Researcher: The target is a GCN5-related N-acetyltransferase from Petrotoga.

Target sequence: MGKYFKKVVGEKCFLSPVNPDDFEKYTEWLNDPEISENMMVEDNIISLLKEKDILEKMAKGNDVFFAIVDLETEELIGNCGLHDINRINQSAVLGIFIGNREYLSKGYGTQAIKLLLNYGFNVLNLNNIMLEVFEYNKRAIRSYQKAGFKEIGRRRQAKFFKNNRYDIIFMDILREEFLEIKDGKGAIG

Starting minibinder: MKIEHLRILKDLVRRRIRARNVDPFFALVVLSLVKNNSEKLREEAEEVREELYRRYGGSFAPSEI

Computed backbone of the complex, before any changes:
């Protein structure tokens, strides 16, 4: 039996459950200085988070994470998933990480996003999926737009990077909007 | 999968979080892997996840894709 299985299949890649046997690759990615650009975040320590955590746990669903795997070679490309899932509001936050640099900027990210949106809207019955992206990450923004995300707002000058200030852009997509994009491929049946 | 490997992953990702040198979404993936594959490490992984949210303020803008 193979290391992965095709839970959600696209044209170039498929989504598979995260496999702990990938730990060597994850260790490599955690140690790769080129994968993680520095981020400067203001530190705040709050010792009374337990009460809020209890209430938030009642609203949260379990996070869902996948490995992104090359359909032809079965090489591990990266990970994607939905986190901060709120079952009452039917909302979640989308994340994606391309750890294998050979797969950057070749459409694998966009396809993984589309597969994940289909899973979130049709399997998890979500209504709203959002994400954040730094203003300077033009290729990621374009990939999200190709998947149907729309800008809904910005936290202005909230990212200081290489002596410049950039916005953090918030984007989202609604279930109905996603279904309309697939209208030519059959509205969801 | 040996618990030793999961502990190494947890400790490594914590170190990278504290150094502000990690993609925060990927950190979530690794911590979820640790939590889901070791009951013994579950609480520790959750503590690191909470630390991630405190340090990154919930801002998980992704790297290039």
């Amino acid at each position: 039996m193979g290391k992965y299985f095709k839970k959600v299949v696209g044209e170039k890649c498929f989504l598979s459950p995260v496999n702990p046997d990938d730990f060597e690759k994850y260790t490599e990615w955690l140690n790769d200085p080129e994968i993680s650009e520095n981020m400067m975040v203001e530190d705040n320590i709050i010792s009374l988070l337990k009460e809020k955590d209890i209430l938030e746990k009642m609203a949260k669903g379990n996070d869902v994470f996948f490995a992104i795997v090359d359909l032809e070679t079965e090489e591990l490309i990266g990970n994607c998933g939905l986190h901060d899932i709120n079952r009452i509001n039917q909302s979640a936050v989308l994340g994606i990480f391309i750890g294998n640099r050979e797969y950057l900027s070749k459409g694998y990210g966009t396809q993984a996003i589309k597969l994940l949106l289909n899973y979130g809207f049709n399997v998890l019955n979500l209504n709203n999926i959002m994400l954040e992206v730094f203003e300077y990450n033009k290729r990621a923004i374009r990939s999200y737009q190709k998947a149907g995300f729309k800008e809904i707002g910005r936290r202005r000058q909230a990212k200081f990077f290489k002596n410049n200030r950039y916005d953090i852009i918030f984007m989202d997509i609604l279930r109905e909007e996603f279904l309309e994009i697939k209208d030519g491929k059959g509205a969801i049946g | 999968m040996k618990i030793e490997h999961l502990r190494i992953l947890k400790d490594l990702v914590r170190r990278r979080i504290r150094a502000r040198n990690v993609d925060p979404f990927f950190a979530l993936v690794v911590l979820s892997l640790v939590k889901n594959n070791s009951e013994k490490l579950r609480e520790e992984a959750e503590e690191v996840r909470e630390e991630l949210y405190r340090r990154y303020g919930g801002s998980f803008a992704p790297s290039e894709i």

Modeller: Every structure and binding outcome discussed here is a computational prediction, not a measurement.

Researcher: What happens with methionine in place of Phe26 and arginine in place of Leu28, in the binder's second helix?

Modeller: Computed binding holds steady, so the starting design remains the baseline. Methionine keeps the contacts with target Trp29, Leu30 and Phe97 but loses Tyr26. Arginine lies against target Phe65 and His83 as leucine does, adding a hydrogen bond to His83.

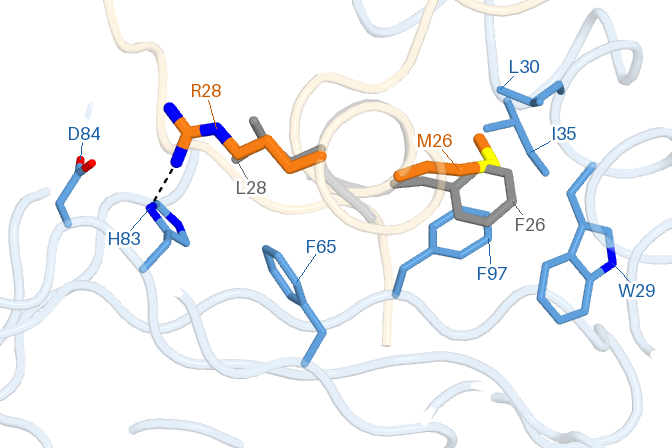
Methionine in place of Phe26 and arginine in place of Leu28, old side chains gray and new orange, with target Trp29, Phe65, His83 and Phe97 in blue. The close-ups each come from a single predicted structure, whose polar contacts are dashed; only those that persist from model to model count as bonds in the text.

Researcher: And serine in place of Leu28 with asparagine in place of Ser32, along that helix?

Modeller: The variant ranks about level and is set aside. The small serine loses target His83 and only grazes Phe65, while asparagine preserves position 32's contact with Phe65. Position 28 seems tolerant.

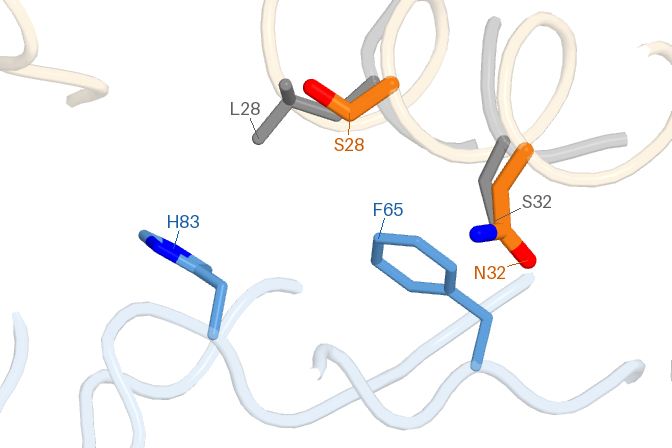
Serine in place of Leu28 and asparagine in place of Ser32, with target Phe65 and His83.

Researcher: What about phenylalanine in place of Val22, in the loop before helix two, and aspartate in place of the terminal Ile65?

Modeller: It underperforms in silico, with no reliable placement. In the baseline, Val22's backbone hydrogen-bonds to target Ser36, and Ile65 nestles among target Ile96, Ile98, Ala140 and Tyr144. A charge probably suits that greasy pocket poorly, though either mutation could be responsible.

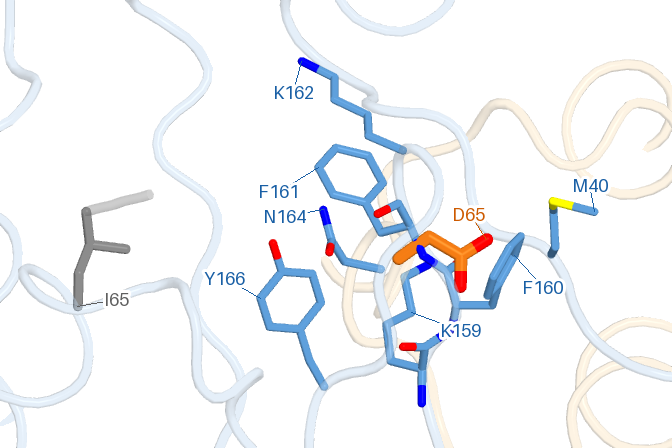
Aspartate in place of Ile65, overlaid on the baseline pose, with target Met40, Phe160 and Phe161.

Researcher: Glutamate in place of Arg16, in helix one, with leucine in place of Ala61, in the tail?

Modeller: Computed binding goes down, and the pose is uncertain. Arg16 normally hydrogen-bonds to the target's Leu30 backbone, and Ala61 rests on target Glu132, Val133 and Phe134. Glutamate cannot donate that bond and leucine may crowd the strand, but the effects cannot be separated.

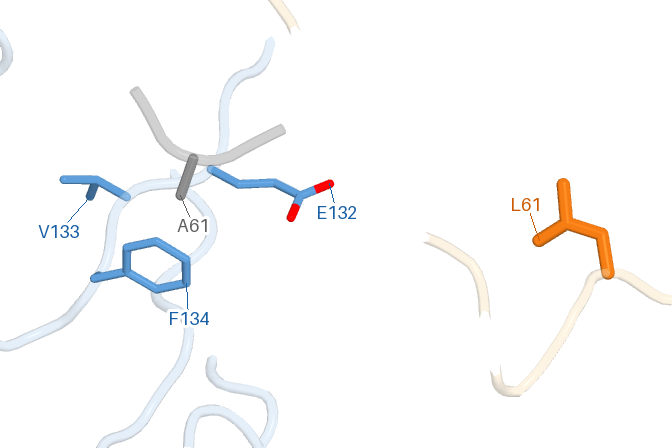
Leucine in place of Ala61, overlaid on the baseline pose, with target Glu132, Val133 and Phe134.

Researcher: How about leucine in place of the loop's Asn21 and tryptophan in place of the tail's Glu64?

Modeller: The predicted effect is neutral, so neither is kept. Both original residues only skim the target. Leucine meets target Ser36, while tryptophan covers Ile35, Asn38, Phe97 and Leu104 and hydrogen-bonds to Ile98's backbone. More contact need not improve the ranking.

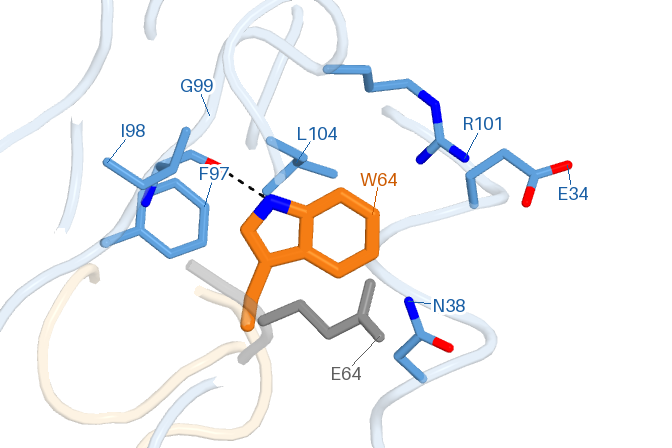
Tryptophan in place of Glu64, with target Asn38, Phe97, Ile98 and Leu104.

Researcher: Lysine in place of Arg20, in the loop?

Modeller: It ranks about the same, and arginine stays. Lysine trades a salt bridge with target Asp43 for one with Glu42 and touches Met40. Either positive side chain can apparently find an acidic partner here.

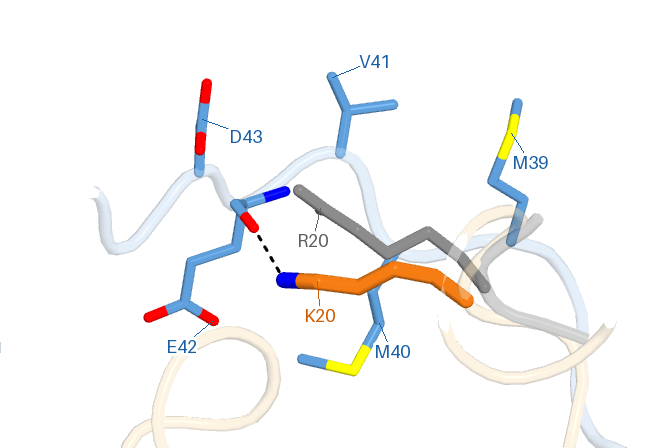
Lysine in place of Arg20, with target Met40, Glu42 and Asp43.

Researcher: What does glutamine in place of Arg16 do?

Modeller: Computed binding is essentially unchanged, as is the baseline. Glutamine gives up packing against target Asn31 but still hydrogen-bonds to Leu30's backbone, suggesting that a neutral donor suffices.

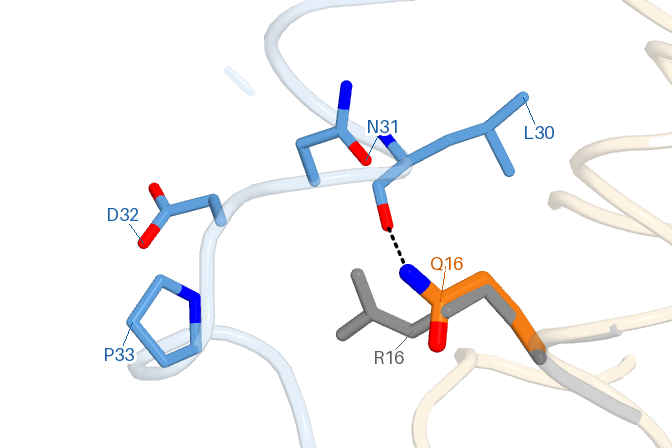
Glutamine in place of Arg16, with target Leu30 and Asn31.

Researcher: And serine in place of Pro62, in the tail?

Modeller: This variant outperforms in silico and becomes the baseline. Serine loses proline's packing against target Val133 but keeps the Asn137 and Tyr144 contacts, adding hydrogen bonds to Glu132's backbone and to Tyr144. Its backbone NH and hydroxyl, both absent from proline, plausibly explain the gain.

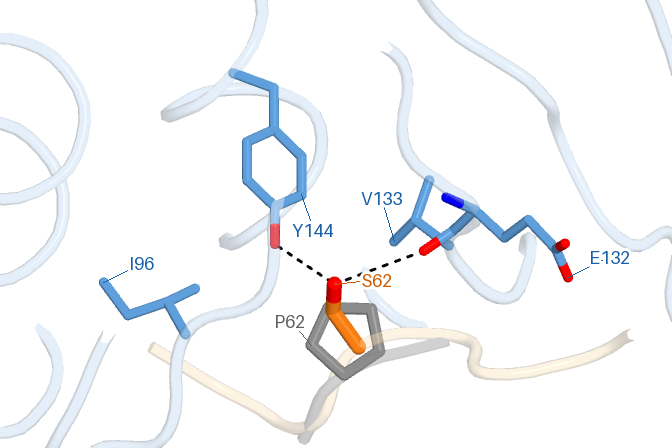
Serine in place of Pro62, with target Glu132, Val133 and Tyr144.

Researcher: Tryptophan in place of Met1, at the amino terminus?

Modeller: That ranks worse. Contact with target Pro20 survives, but Phe23 is exchanged for Tyr26. Flexible methionine may fit this surface better than a rigid ring.

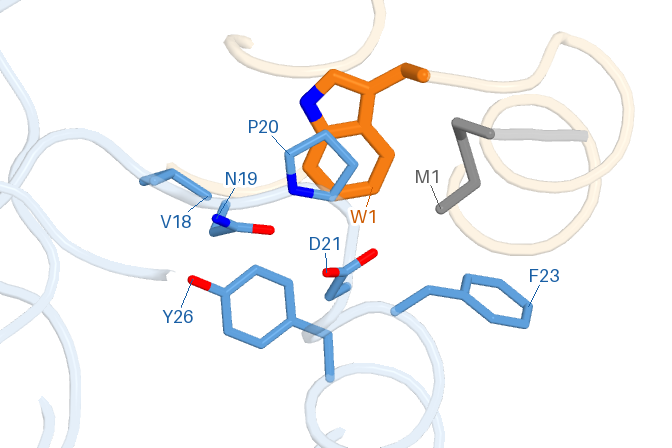
Tryptophan in place of Met1, with target Pro20, Phe23 and Tyr26.

Researcher: What about lysine in place of Arg55, in helix three, with proline in place of Ala61?

Modeller: Computed binding goes up sharply, and both mutations join the baseline. Lysine, like arginine, merely brushes target Val41. Proline keeps alanine's contacts with target Glu132, Val133 and Phe134 and adds Ile168, perhaps also stiffening the tail. Helix three gains packing against target Met58 and a salt bridge from binder Arg54 to target Glu51, so neither mutation can take sole credit.

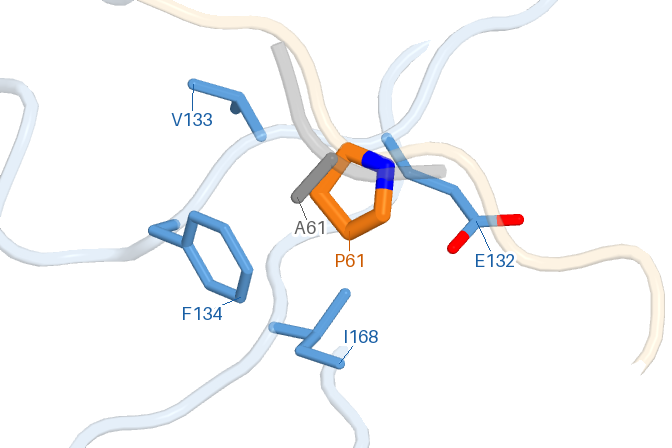
Proline in place of Ala61, with target Glu132, Val133, Phe134 and Ile168.

Researcher: Tyrosine in place of Asn21?

Modeller: It is expected to be a much weaker binder. In this baseline, asparagine touches and hydrogen-bonds to target Ser36. The large ring may not fit, but without a dependable pose that is conjecture.

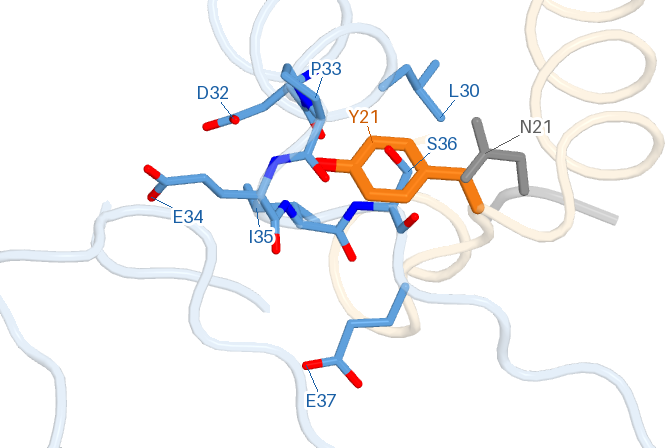
Tyrosine in place of Asn21, overlaid on the baseline pose, with target Pro33, Ser36 and Glu37.

Researcher: And histidine in place of Asn21?

Modeller: It roughly ties with the baseline and is not adopted. Histidine rests against target Ser36 and Met40, and its backbone hydrogen-bonds to Ser36, so this smaller ring seems to be accommodated.

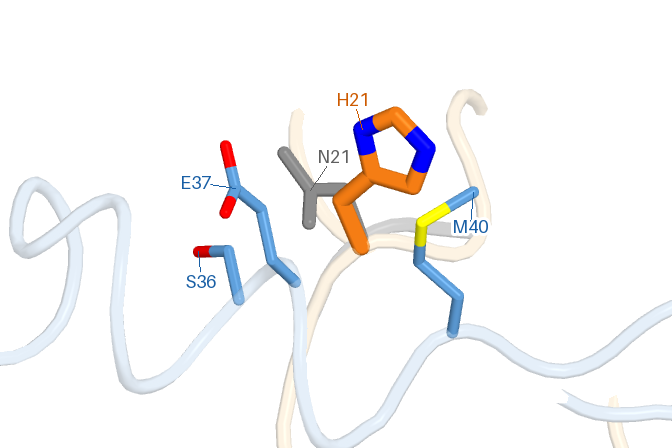
Histidine in place of Asn21, with target Ser36, Glu37 and Met40.

Researcher: Leucine in place of Glu50, in helix three, with arginine in place of Pro61?

Modeller: The predicted effect is strongly negative. Leucine keeps target Met58 and adds Leu55. Arginine forms a salt bridge with target Glu132 but leaves Val133. Losing proline's compact shape may outweigh the new contacts, although neither mutation is isolated.

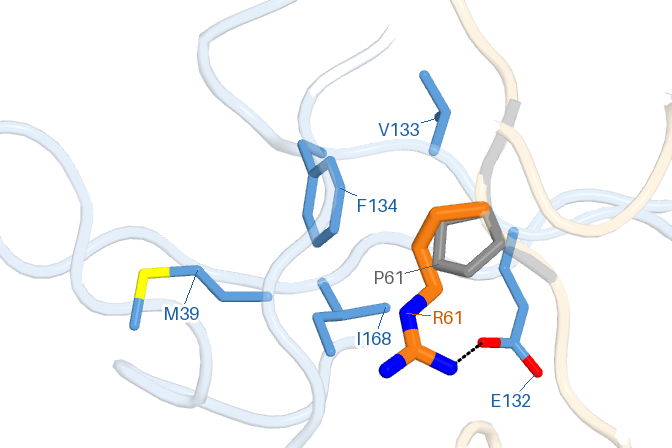
Arginine in place of Pro61, with target Glu132, Val133, Phe134 and Ile168.

Researcher: How does arginine in place of Asn21 fare?

Modeller: It ranks better and is carried forward. Arginine still touches target Ser36 but loses the hydrogen bond, so the contacts do not explain the gain. Attraction to the target's nearby Glu37 is only a possibility.

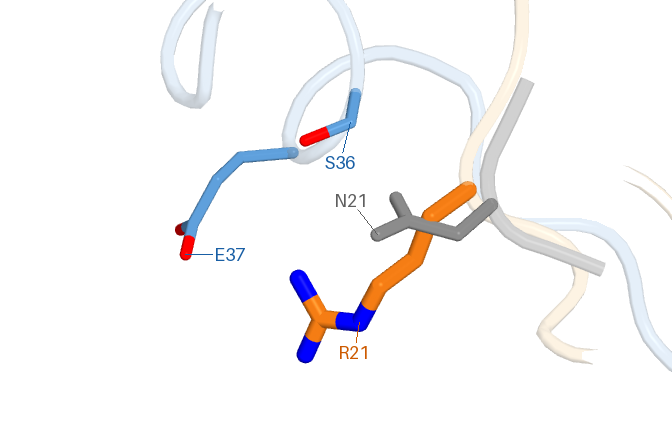
Arginine in place of Asn21, with target Ser36 and Glu37.

Researcher: Tryptophan in place of the neighbouring Val22?

Modeller: Computed binding goes down steeply. Valine hardly reaches the target, whereas tryptophan presses against its Trp29, Leu30 and Ser36. Elsewhere, binder Val29 loses target Val18, and binder Glu64 loses its salt bridge to target Arg101. The bulk may shift how the binder sits.

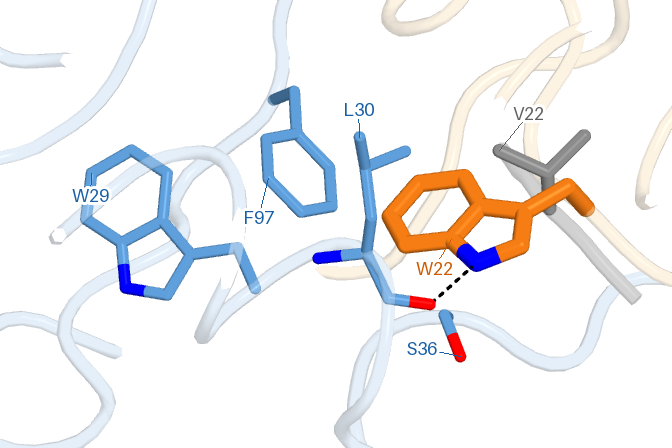
Tryptophan in place of Val22, with target Trp29, Leu30 and Ser36.

Researcher: And aspartate in place of Arg21, with tryptophan in place of Phe25 in helix two?

Modeller: The variant underperforms badly in silico and has no trustworthy pose. Phe25 normally fits against the target's strands, including Phe65, Gly81, His83, Gly95 and Phe97. Tryptophan may overfill that site, while aspartate reverses the charge beside target Ser36. Either could account for the drop.

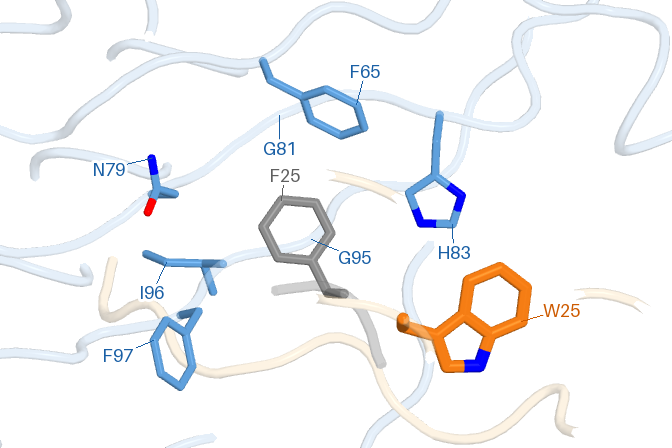
Tryptophan in place of Phe25, overlaid on the baseline pose, with target Phe65, Gly81, His83 and Phe97.

Researcher: Which design ranks best overall?

Modeller: The one carrying Arg21, Lys55, Pro61 and Ser62. It has a confidently modelled interface and is expected to be a much stronger binder than the start.

Final sequence: MKIEHLRILKDLVRRRIRARRVDPFFALVVLSLVKNNSEKLREEAEEVREELYRKYGGSFPSSEI

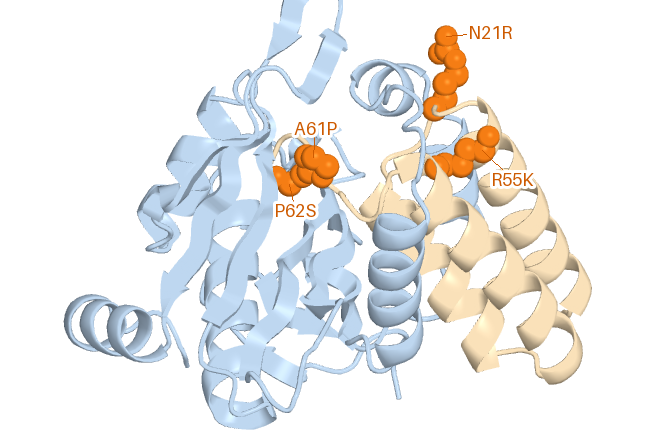
The whole final complex, target pale blue and binder pale orange, with side chains that differ from the start as orange spheres.

Researcher: What does this target want from a binder?

Modeller: The predictions favor a hydrophobic core. Binder Phe25 sits on the target's strands, binder Leu9, Leu12 and Phe26 cover the target helix around Leu30, and binder Ile65 fills the pocket by target Tyr144, though these roles rest mainly on modelled contacts. In the tail, they favor hydrogen-bonding serine at 62 and compact proline at 61, the latter judged together with Lys55. Arginine does best at 21, a hydrogen-bond donor seems enough at 16, and 28 accepts varied side chains.

They disfavor tryptophan at binder positions 1 and 22 and tyrosine at 21. Less certainly, because the mutations come in pairs, they argue against acids at 16, 21 and 65 and larger side chains at 25 and 61.